# Side-chain swaps in an antibody Fv against a Burkholderia DUF4115 domain

The surface covered by this antibody was a face of β-strands and their neighboring loops on a DUF4115 domain-containing protein from the Burkholderia cepacia complex. It combined aromatic and aliphatic side chains with charged groups and backbone available for hydrogen bonding.

Target sequence: MAAGQSMIELKVKQDCWFSVRDKNGKELFSALVRAGETKQVAGDGPFKVTIGNKAGLDTVAFDGKPVDPAKYSAARGNVARFTLP

Starting Fv: VH: EVQLVESGGGLVQPGGSLRLSCAASGFTSTLYIDVWVRQAPGKGLEWVAFIFFDDDEKYYADTMKGRFTISRDNSKNTLYLQMNSLRAEDTAVYYCTRFPFGNPTEYVWGQGTLVTVSS VL: DIQMTQSPSSLSASVGDRVTITCSASSSVHEIYWYQQKPGKSPKPWIYRTSTLYSGVPSRFSGSGSGTDFTLTISSLQPEDFATYYCQHFSVDSPTFGQGTKVEIK

All structures and binding outcomes here were computed, and none was measured. Numbering runs sequentially along each chain rather than following an antibody scheme. Binder residues carry a VH or VL label, and unlabeled residues belong to the target.

In the starting model, CDR-H2 lay along Gly77, Asn78, Val79 and Arg81, while CDR-H3 met Trp17. VL covered the stretch from Lys26 to Ser30 and reached Arg21. Each variant was compared with the reference, the best design up to that point.

## VH D56S/F99V

When VH D56S/F99V was introduced into the starting design, predicted binding was greatly weakened. VH Asp56 in CDR-H2 had rested against Gly77, and VH Phe99 in CDR-H3 against Trp17. The swaps removed a charge and an aromatic ring, leaving smaller side chains at both sites. The variant could not be placed reliably on the target, so there were no new contacts to show which loss mattered.

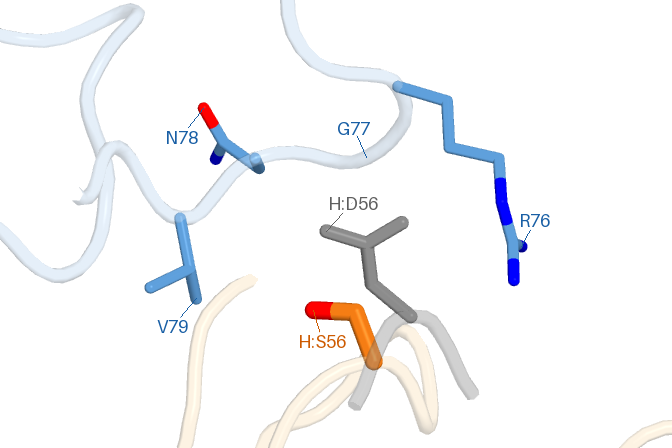
VH D56S is shown near Arg76, Gly77, Asn78 and Val79, with the old side chain gray, the new one orange and target residues blue. Here and below, any dashes link polar atoms that lie close in one sampled model; the text counts only contacts that most of the models share.

## VH F99W and VL H30S

Given VH F99W and VL H30S, binding was expected to be about the same. The bulkier VH Trp99 made no lasting contact with the target. In CDR-L1, VL Ser30 lost the histidine's backbone hydrogen bond to Glu27, but stayed against Phe29 and bonded to the backbone of target Ser30. VH Phe101 also reached Asn53, and VL Val92 reached Ser19. Gains and losses may have canceled, and the reference was unchanged.

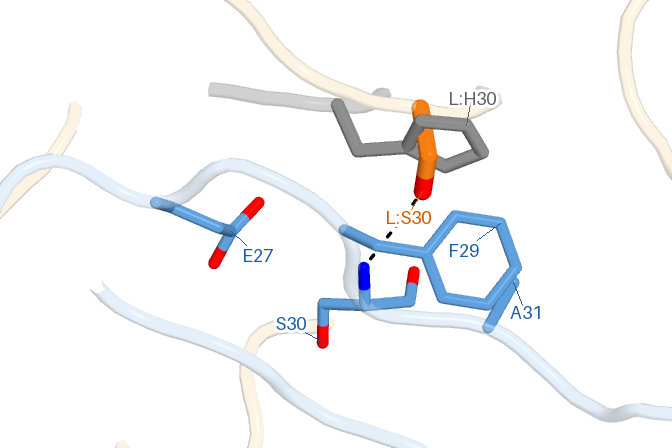
VL H30S is shown with target Glu27, Phe29, Ser30 and Ala31.

## VH F53Y and VL D93E

The variant with VH F53Y and VL D93E was predicted to bind worse than the reference. VH Phe53 in CDR-H2 had nestled against Gly52, Asn53 and Asn78, while VL Asp93 in CDR-L3 formed salt bridges with Arg21 and Arg81. Both swaps look conservative, but an added hydroxyl needs room and a partner, and an added methylene shifts a charge. No dependable arrangement of the complex emerged to test either explanation.

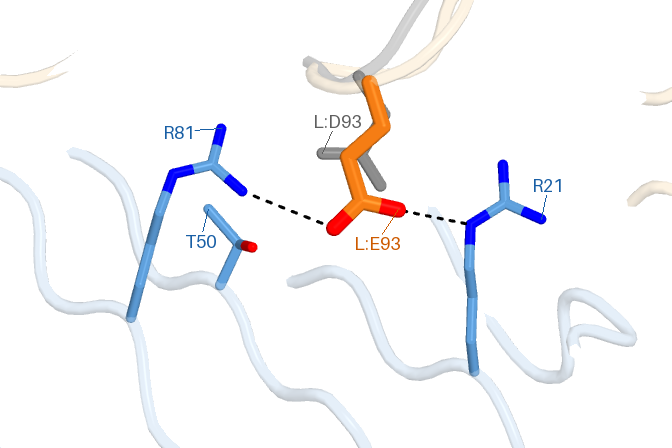
VL D93E is shown with Arg21, Thr50 and Arg81.

## VH F52W and VL H30T

With VH F52W and VL H30T in place, predicted binding improved. VH Phe52 in CDR-H2 had touched only Val79, whereas the larger tryptophan spanned Val79 and Trp17. VL Thr30 kept the backbone hydrogen bond to Glu27 and the contacts with Phe29 and target Ser30, and added a bond to that serine's backbone.

Broader nonpolar contact and the extra bond plausibly outweighed two losses: VL Val92 left Trp17, and VL Asp93 gave up its salt bridge with Arg81. Both swaps were carried into the new reference.

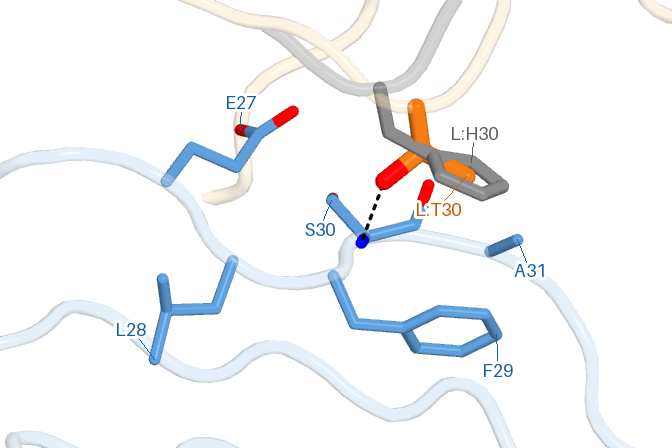
VL H30T is shown beside the target stretch from Glu27 to Ala31.

## VH E57I and VL S91N

For VH E57I and VL S91N, the calculation anticipated stronger binding. In CDR-H2, VH Ile57 traded the glutamate's salt bridge with Arg81 for nonpolar contact with Arg81 and Val79. In CDR-L3, VL Ser91 had hydrogen bonded to Arg21. The longer VL Asn91 lay against that arginine and bonded to Ser19 and Glu27, while VL Thr30 gained a further bond to Glu27.

An amide can both donate and accept hydrogen bonds, which probably suited this polar patch, although the contribution of each swap was not separated. This variant became the reference.

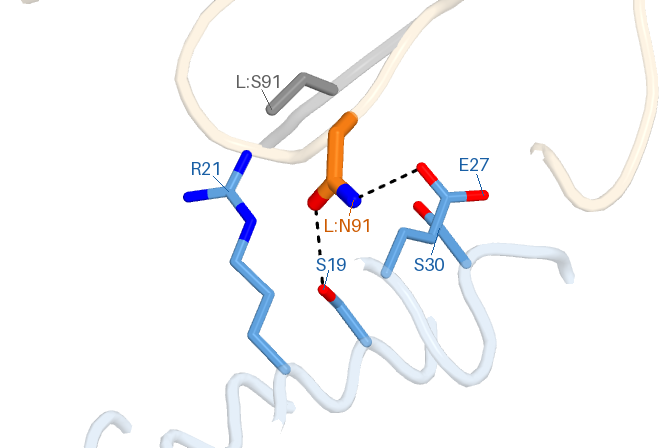
VL S91N is shown with target Ser19, Arg21, Glu27 and Ser30.

## VH F101E and VL F90L

Set against the reference, the variant with VH F101E and VL F90L was predicted to bind far worse. Both phenylalanines, in CDR-H3 and CDR-L3, had leaned on Trp17. VL Leu90 still did, but VH Glu101 lay against Asp15 instead, replacing a nonpolar contact with a likely unfavorable meeting of acids.

VH Ile33 and VH Trp52 picked up contacts, but VL Thr30 lost a hydrogen bond to Glu27 and VL Asn91 lost its bond to Ser19. Neither swap was kept.

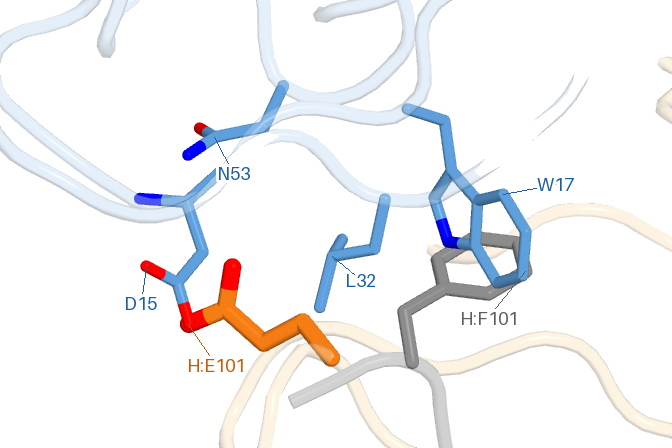
VH F101E is shown with Asp15, Trp17, Leu32 and Asn53.

## VH F53I and VL T30S

Introducing VH F53I and VL T30S sharply weakened predicted binding. VH Phe53 had covered Gly52, Asn78 and Val79, and isoleucine found no consistent partner there. A flat ring may fit over the glycine better than a branched chain does.

VL Ser30 preserved the hydrogen bonds involving backbone atoms, but lost threonine's other bond to Glu27 and its contact with Phe29. The bond from VL Asn91 to Ser19 also disappeared. With losses on both chains, neither swap could be singled out.

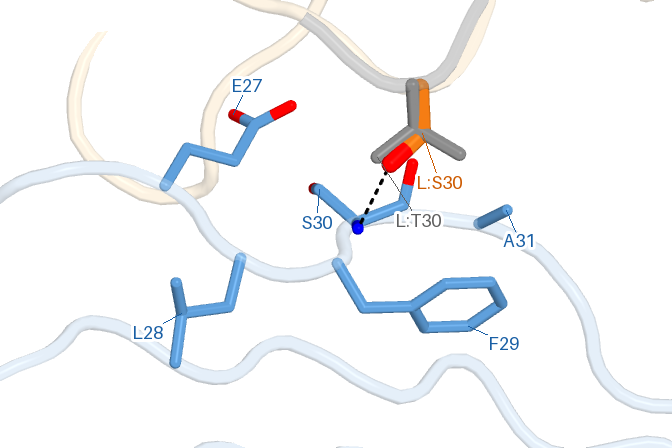
VL T30S is shown beside the target stretch from Glu27 to Ala31.

## VH D54T/D55G

With VH D54T/D55G, binding was expected to be greatly diminished. These neighbors in CDR-H2 had played unequal parts: VH Asp54 only grazed the target, while VH Asp55 rested on Gly77 and hydrogen bonded to the backbone of Asn78 and Val79. Glycine has no side chain to make such bonds and may also have loosened the loop. This remained an inference, because the variant's position on the target was too uncertain to interpret.

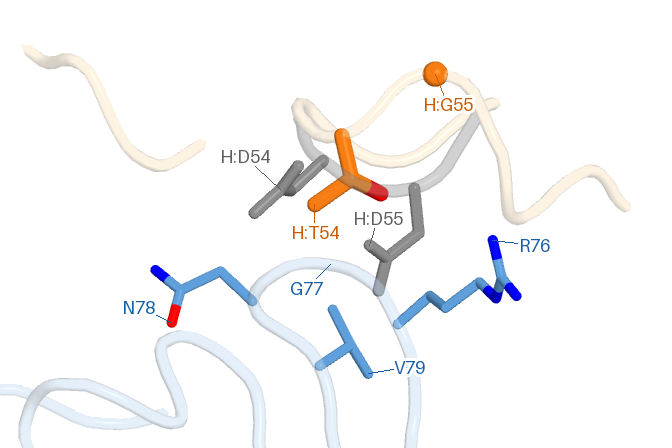
VH D54T/D55G is shown with Arg76, Gly77, Asn78 and Val79.

## VL T30F/F90Y

The VL T30F/F90Y variant was judged much worse than the reference in predicted binding. VL Phe30 still lay along Glu27, Phe29 and target Ser30 and kept its backbone bond to Glu27, but lacked a hydroxyl for threonine's other hydrogen bonds. VL Tyr90 left Trp17 and merely brushed Glu27 and target Ser30.

The variant thus seemed to remove a hydroxyl where one was useful and add one beside a nonpolar partner. VH Ile57 also lost Arg81, and VL Asn91 lost its bond to Ser19.

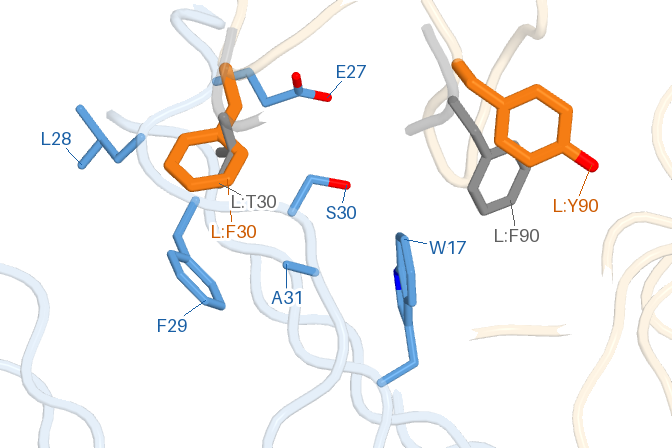
VL T30F/F90Y is shown with Trp17 and the target stretch from Glu27 to Ala31.

## VH L31D/Y59M

When VH L31D/Y59M was introduced, predicted binding fell steeply. VH Leu31 in CDR-H1 had touched Asn53, whereas the aspartate hydrogen bonded to Asn78, including its backbone. In CDR-H2, VH Tyr59 had only skimmed Arg81, and methionine made no persistent contact. VH Trp52 gained Thr50, while VL Asn91 again lost its bond to Ser19.

These contacts did not readily explain so large a drop. New hydrogen bonds do not always repay the cost of stripping water from a charged group.

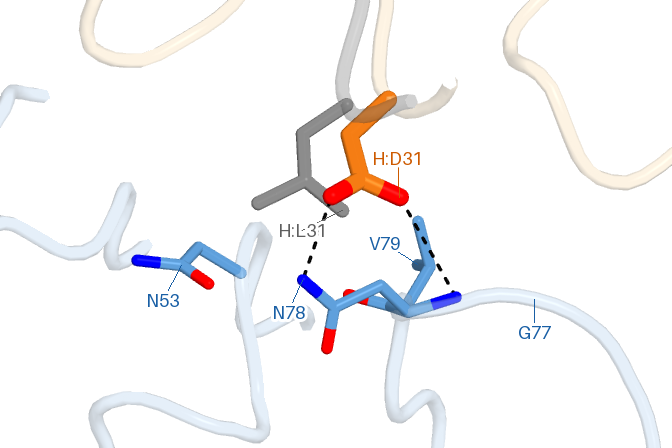
VH L31D is shown with Asn53, Gly77, Asn78 and Val79, with the old binder superimposed on the new pose.

## VL P95L

Given VL P95L alone, the model expected improved binding. Neither proline nor leucine at this CDR-L3 position made sustained contact with the target. Nearby, however, VL Asn91 gained a backbone hydrogen bond to Arg21 and closer contact with Glu27, and VH Gly102 gained a backbone bond to Arg34.

Proline restricts the backbone, so replacing it may have let the loop settle differently. The gain belonged to this one swap, though its mechanism appeared indirect. The variant became the reference.

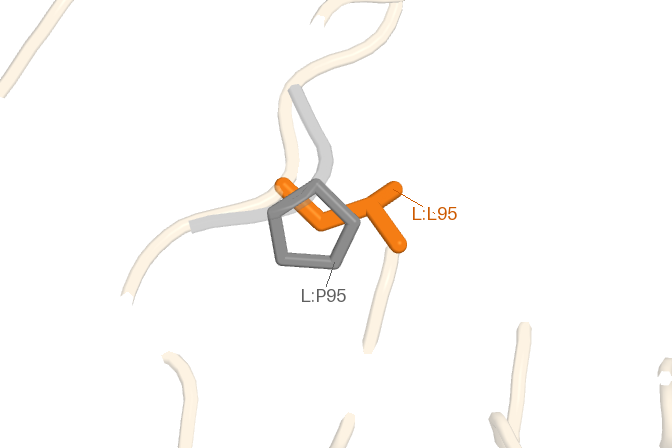
VL P95L is shown with no target residue near enough to be drawn.

## VH Y59L and VL T30R

The variant with VH Y59L and VL T30R was predicted to bind far worse. In this reference, VH Tyr59 hydrogen bonded to Arg81, which a leucine side chain cannot do. An arginine near Glu27 might seem attractive, but it replaced the compact VL Thr30 and its close bonds to Glu27 and target Ser30. The prediction did not settle on a credible complex, leaving the cause unresolved.

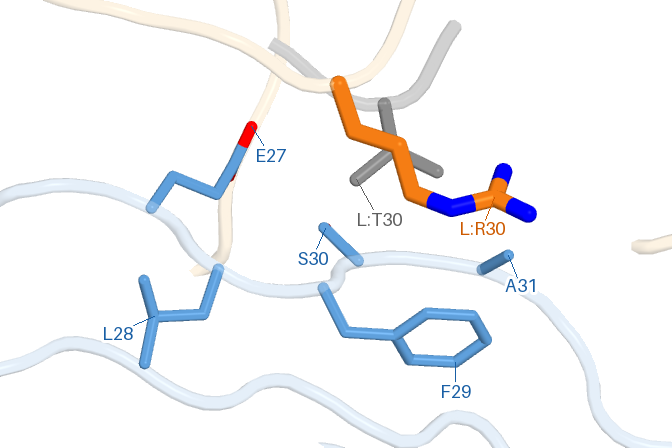
VL T30R is shown beside the target stretch from Glu27 to Ala31.

## VH F101H and VL V92L

Once VH F101H and VL V92L were introduced, predicted binding weakened. VH His101 stayed on Trp17 but offered a more polar ring. VL Leu92 in CDR-L3 kept valine's contact with Thr50 and extended to Trp17 and Ser19.

Meanwhile, VL Asn91 lost its backbone bond to Arg21 and its close fit against Glu27, and VH Asp55 slipped from Val79. The extra bulk may have displaced its neighbor, or histidine may have been a poorer partner for the tryptophan.

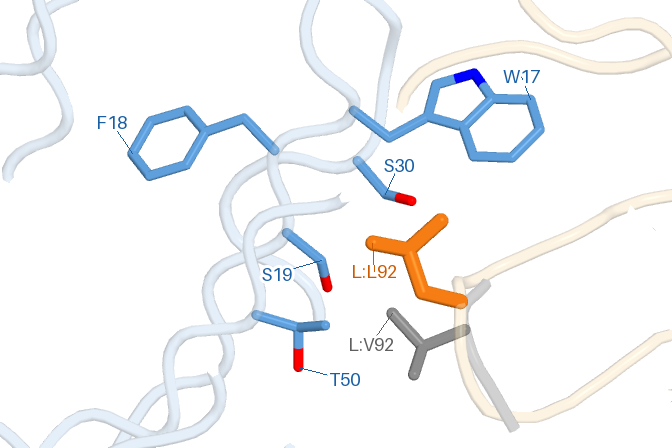
VL V92L is shown with target Trp17, Phe18, Ser19, Ser30 and Thr50.

## VH G102E and VL N91R

For VH G102E and VL N91R, the expectation was diminished binding. In CDR-H3, VH Glu102 lost glycine's backbone bond to Arg34 and only brushed Asp15, Leu32 and Arg34, without forming a salt bridge.

VL Asn91 had hydrogen bonded to Ser19, Arg21, Glu27 and target Ser30. Arginine exchanged this network for a bond to the Gly25 backbone and brought its positive charge against Arg21. Lost bonds and repulsion were both plausible costs.

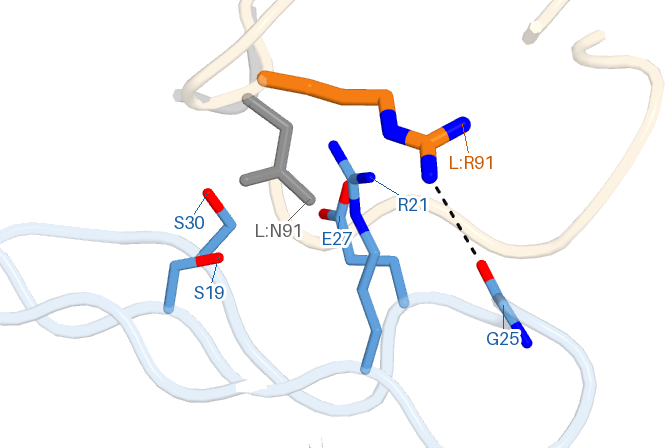
VL N91R is shown with target Ser19, Arg21, Gly25, Glu27 and Ser30.

## VH I57E/F101L

Compared with the reference, the VH I57E/F101L variant was predicted to bind better. VH Ile57 had by now only a marginal contact with Arg81. The restored glutamate lay against that arginine, though without its original salt bridge. VH Leu101 kept the contact with Trp17, suggesting that this site needed nonpolar character more than a ring.

VH Trp52 exchanged Trp17 for Thr50 and Arg81, VL Asn91 drew against Arg21, and VH Gly102 lost its bond to Arg34. Both swaps entered the reference, with their separate effects unknown.

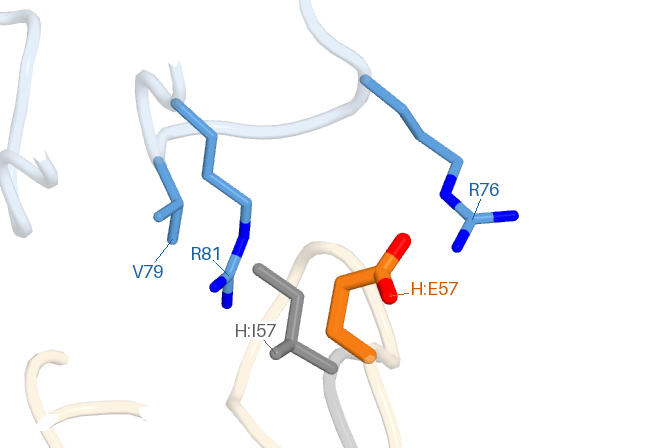
VH I57E is shown with Arg76, Val79 and Arg81.

## VH L101F and VL F90I

With VH L101F and VL F90I introduced, predicted binding was greatly weakened. VH Phe101 touched Trp17 as leucine had, but VL Ile90 lost the tryptophan and only grazed target Ser30. VH Trp52 also left Thr50, and VH Asp55 lost Val79 and its backbone bond to Arg76.

Because earlier references had accommodated VH Phe101, the loss of VL Phe90 was the likelier cause, although it was not tested alone. The reference stood.

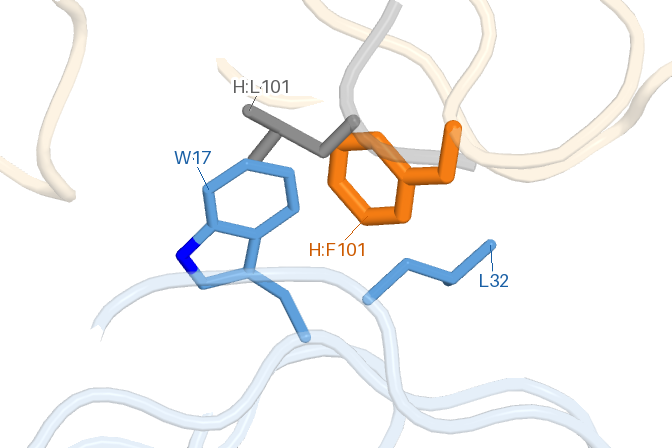
VH L101F is shown with Trp17 and Leu32.

## The resulting design

The best design overall was the VH I57E/F101L variant. It differed from the start by VH F52W/F101L and VL H30T/S91N/P95L. Its predicted binding was far better than that of the starting Fv, and its interface was modeled with confidence.

Final Fv: VH: EVQLVESGGGLVQPGGSLRLSCAASGFTSTLYIDVWVRQAPGKGLEWVAFIWFDDDEKYYADTMKGRFTISRDNSKNTLYLQMNSLRAEDTAVYYCTRFPLGNPTEYVWGQGTLVTVSS VL: DIQMTQSPSSLSASVGDRVTITCSASSSVTEIYWYQQKPGKSPKPWIYRTSTLYSGVPSRFSGSGSGTDFTLTISSLQPEDFATYYCQHFNVDSLTFGQGTKVEIK

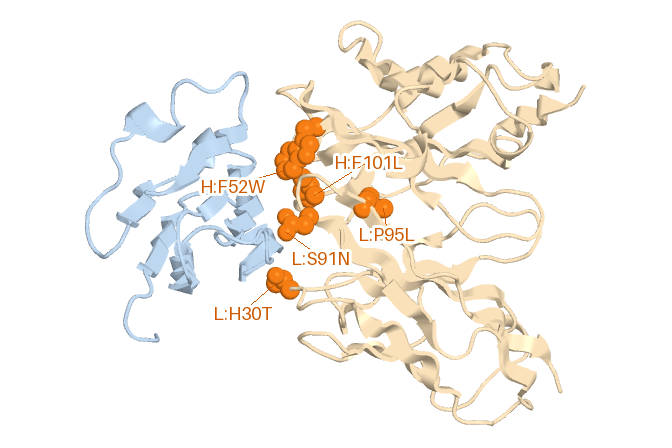
The final complex is shown with the target pale blue, the binder pale orange and side chains that differ from the start as orange spheres.

## What the predictions favored on this target

Around Trp17, the predictions favored nonpolar partners: leucine or phenylalanine at VH 101 and phenylalanine at VL 90. On the polar patch formed by Ser19, Arg21, Glu27 and target Ser30, they favored compact hydrogen-bonding groups, namely VL Thr30 and VL Asn91, with VL Asp93 pairing with Arg21. Behind these contacts, leucine was preferred to proline at VL 95.

In CDR-H2, the favored design placed the broad ring of VH Trp52 over Thr50, Val79 and Arg81. VH Asp54 and VH Asp55 hydrogen bonded to the loop from Arg76 to Asn78. Arg81 was met by a salt bridge from VH Asp55, a hydrogen bond from VH Tyr59 and contact with VH Glu57.

The predictions argued against polar or acidic side chains at VH 101, large ones at VL 30, a positive charge at VL 91, and replacing VH Phe53, VH Tyr59 or VL Phe90. All of these warnings came from paired swaps, so they are firmer for the combinations than for any single position.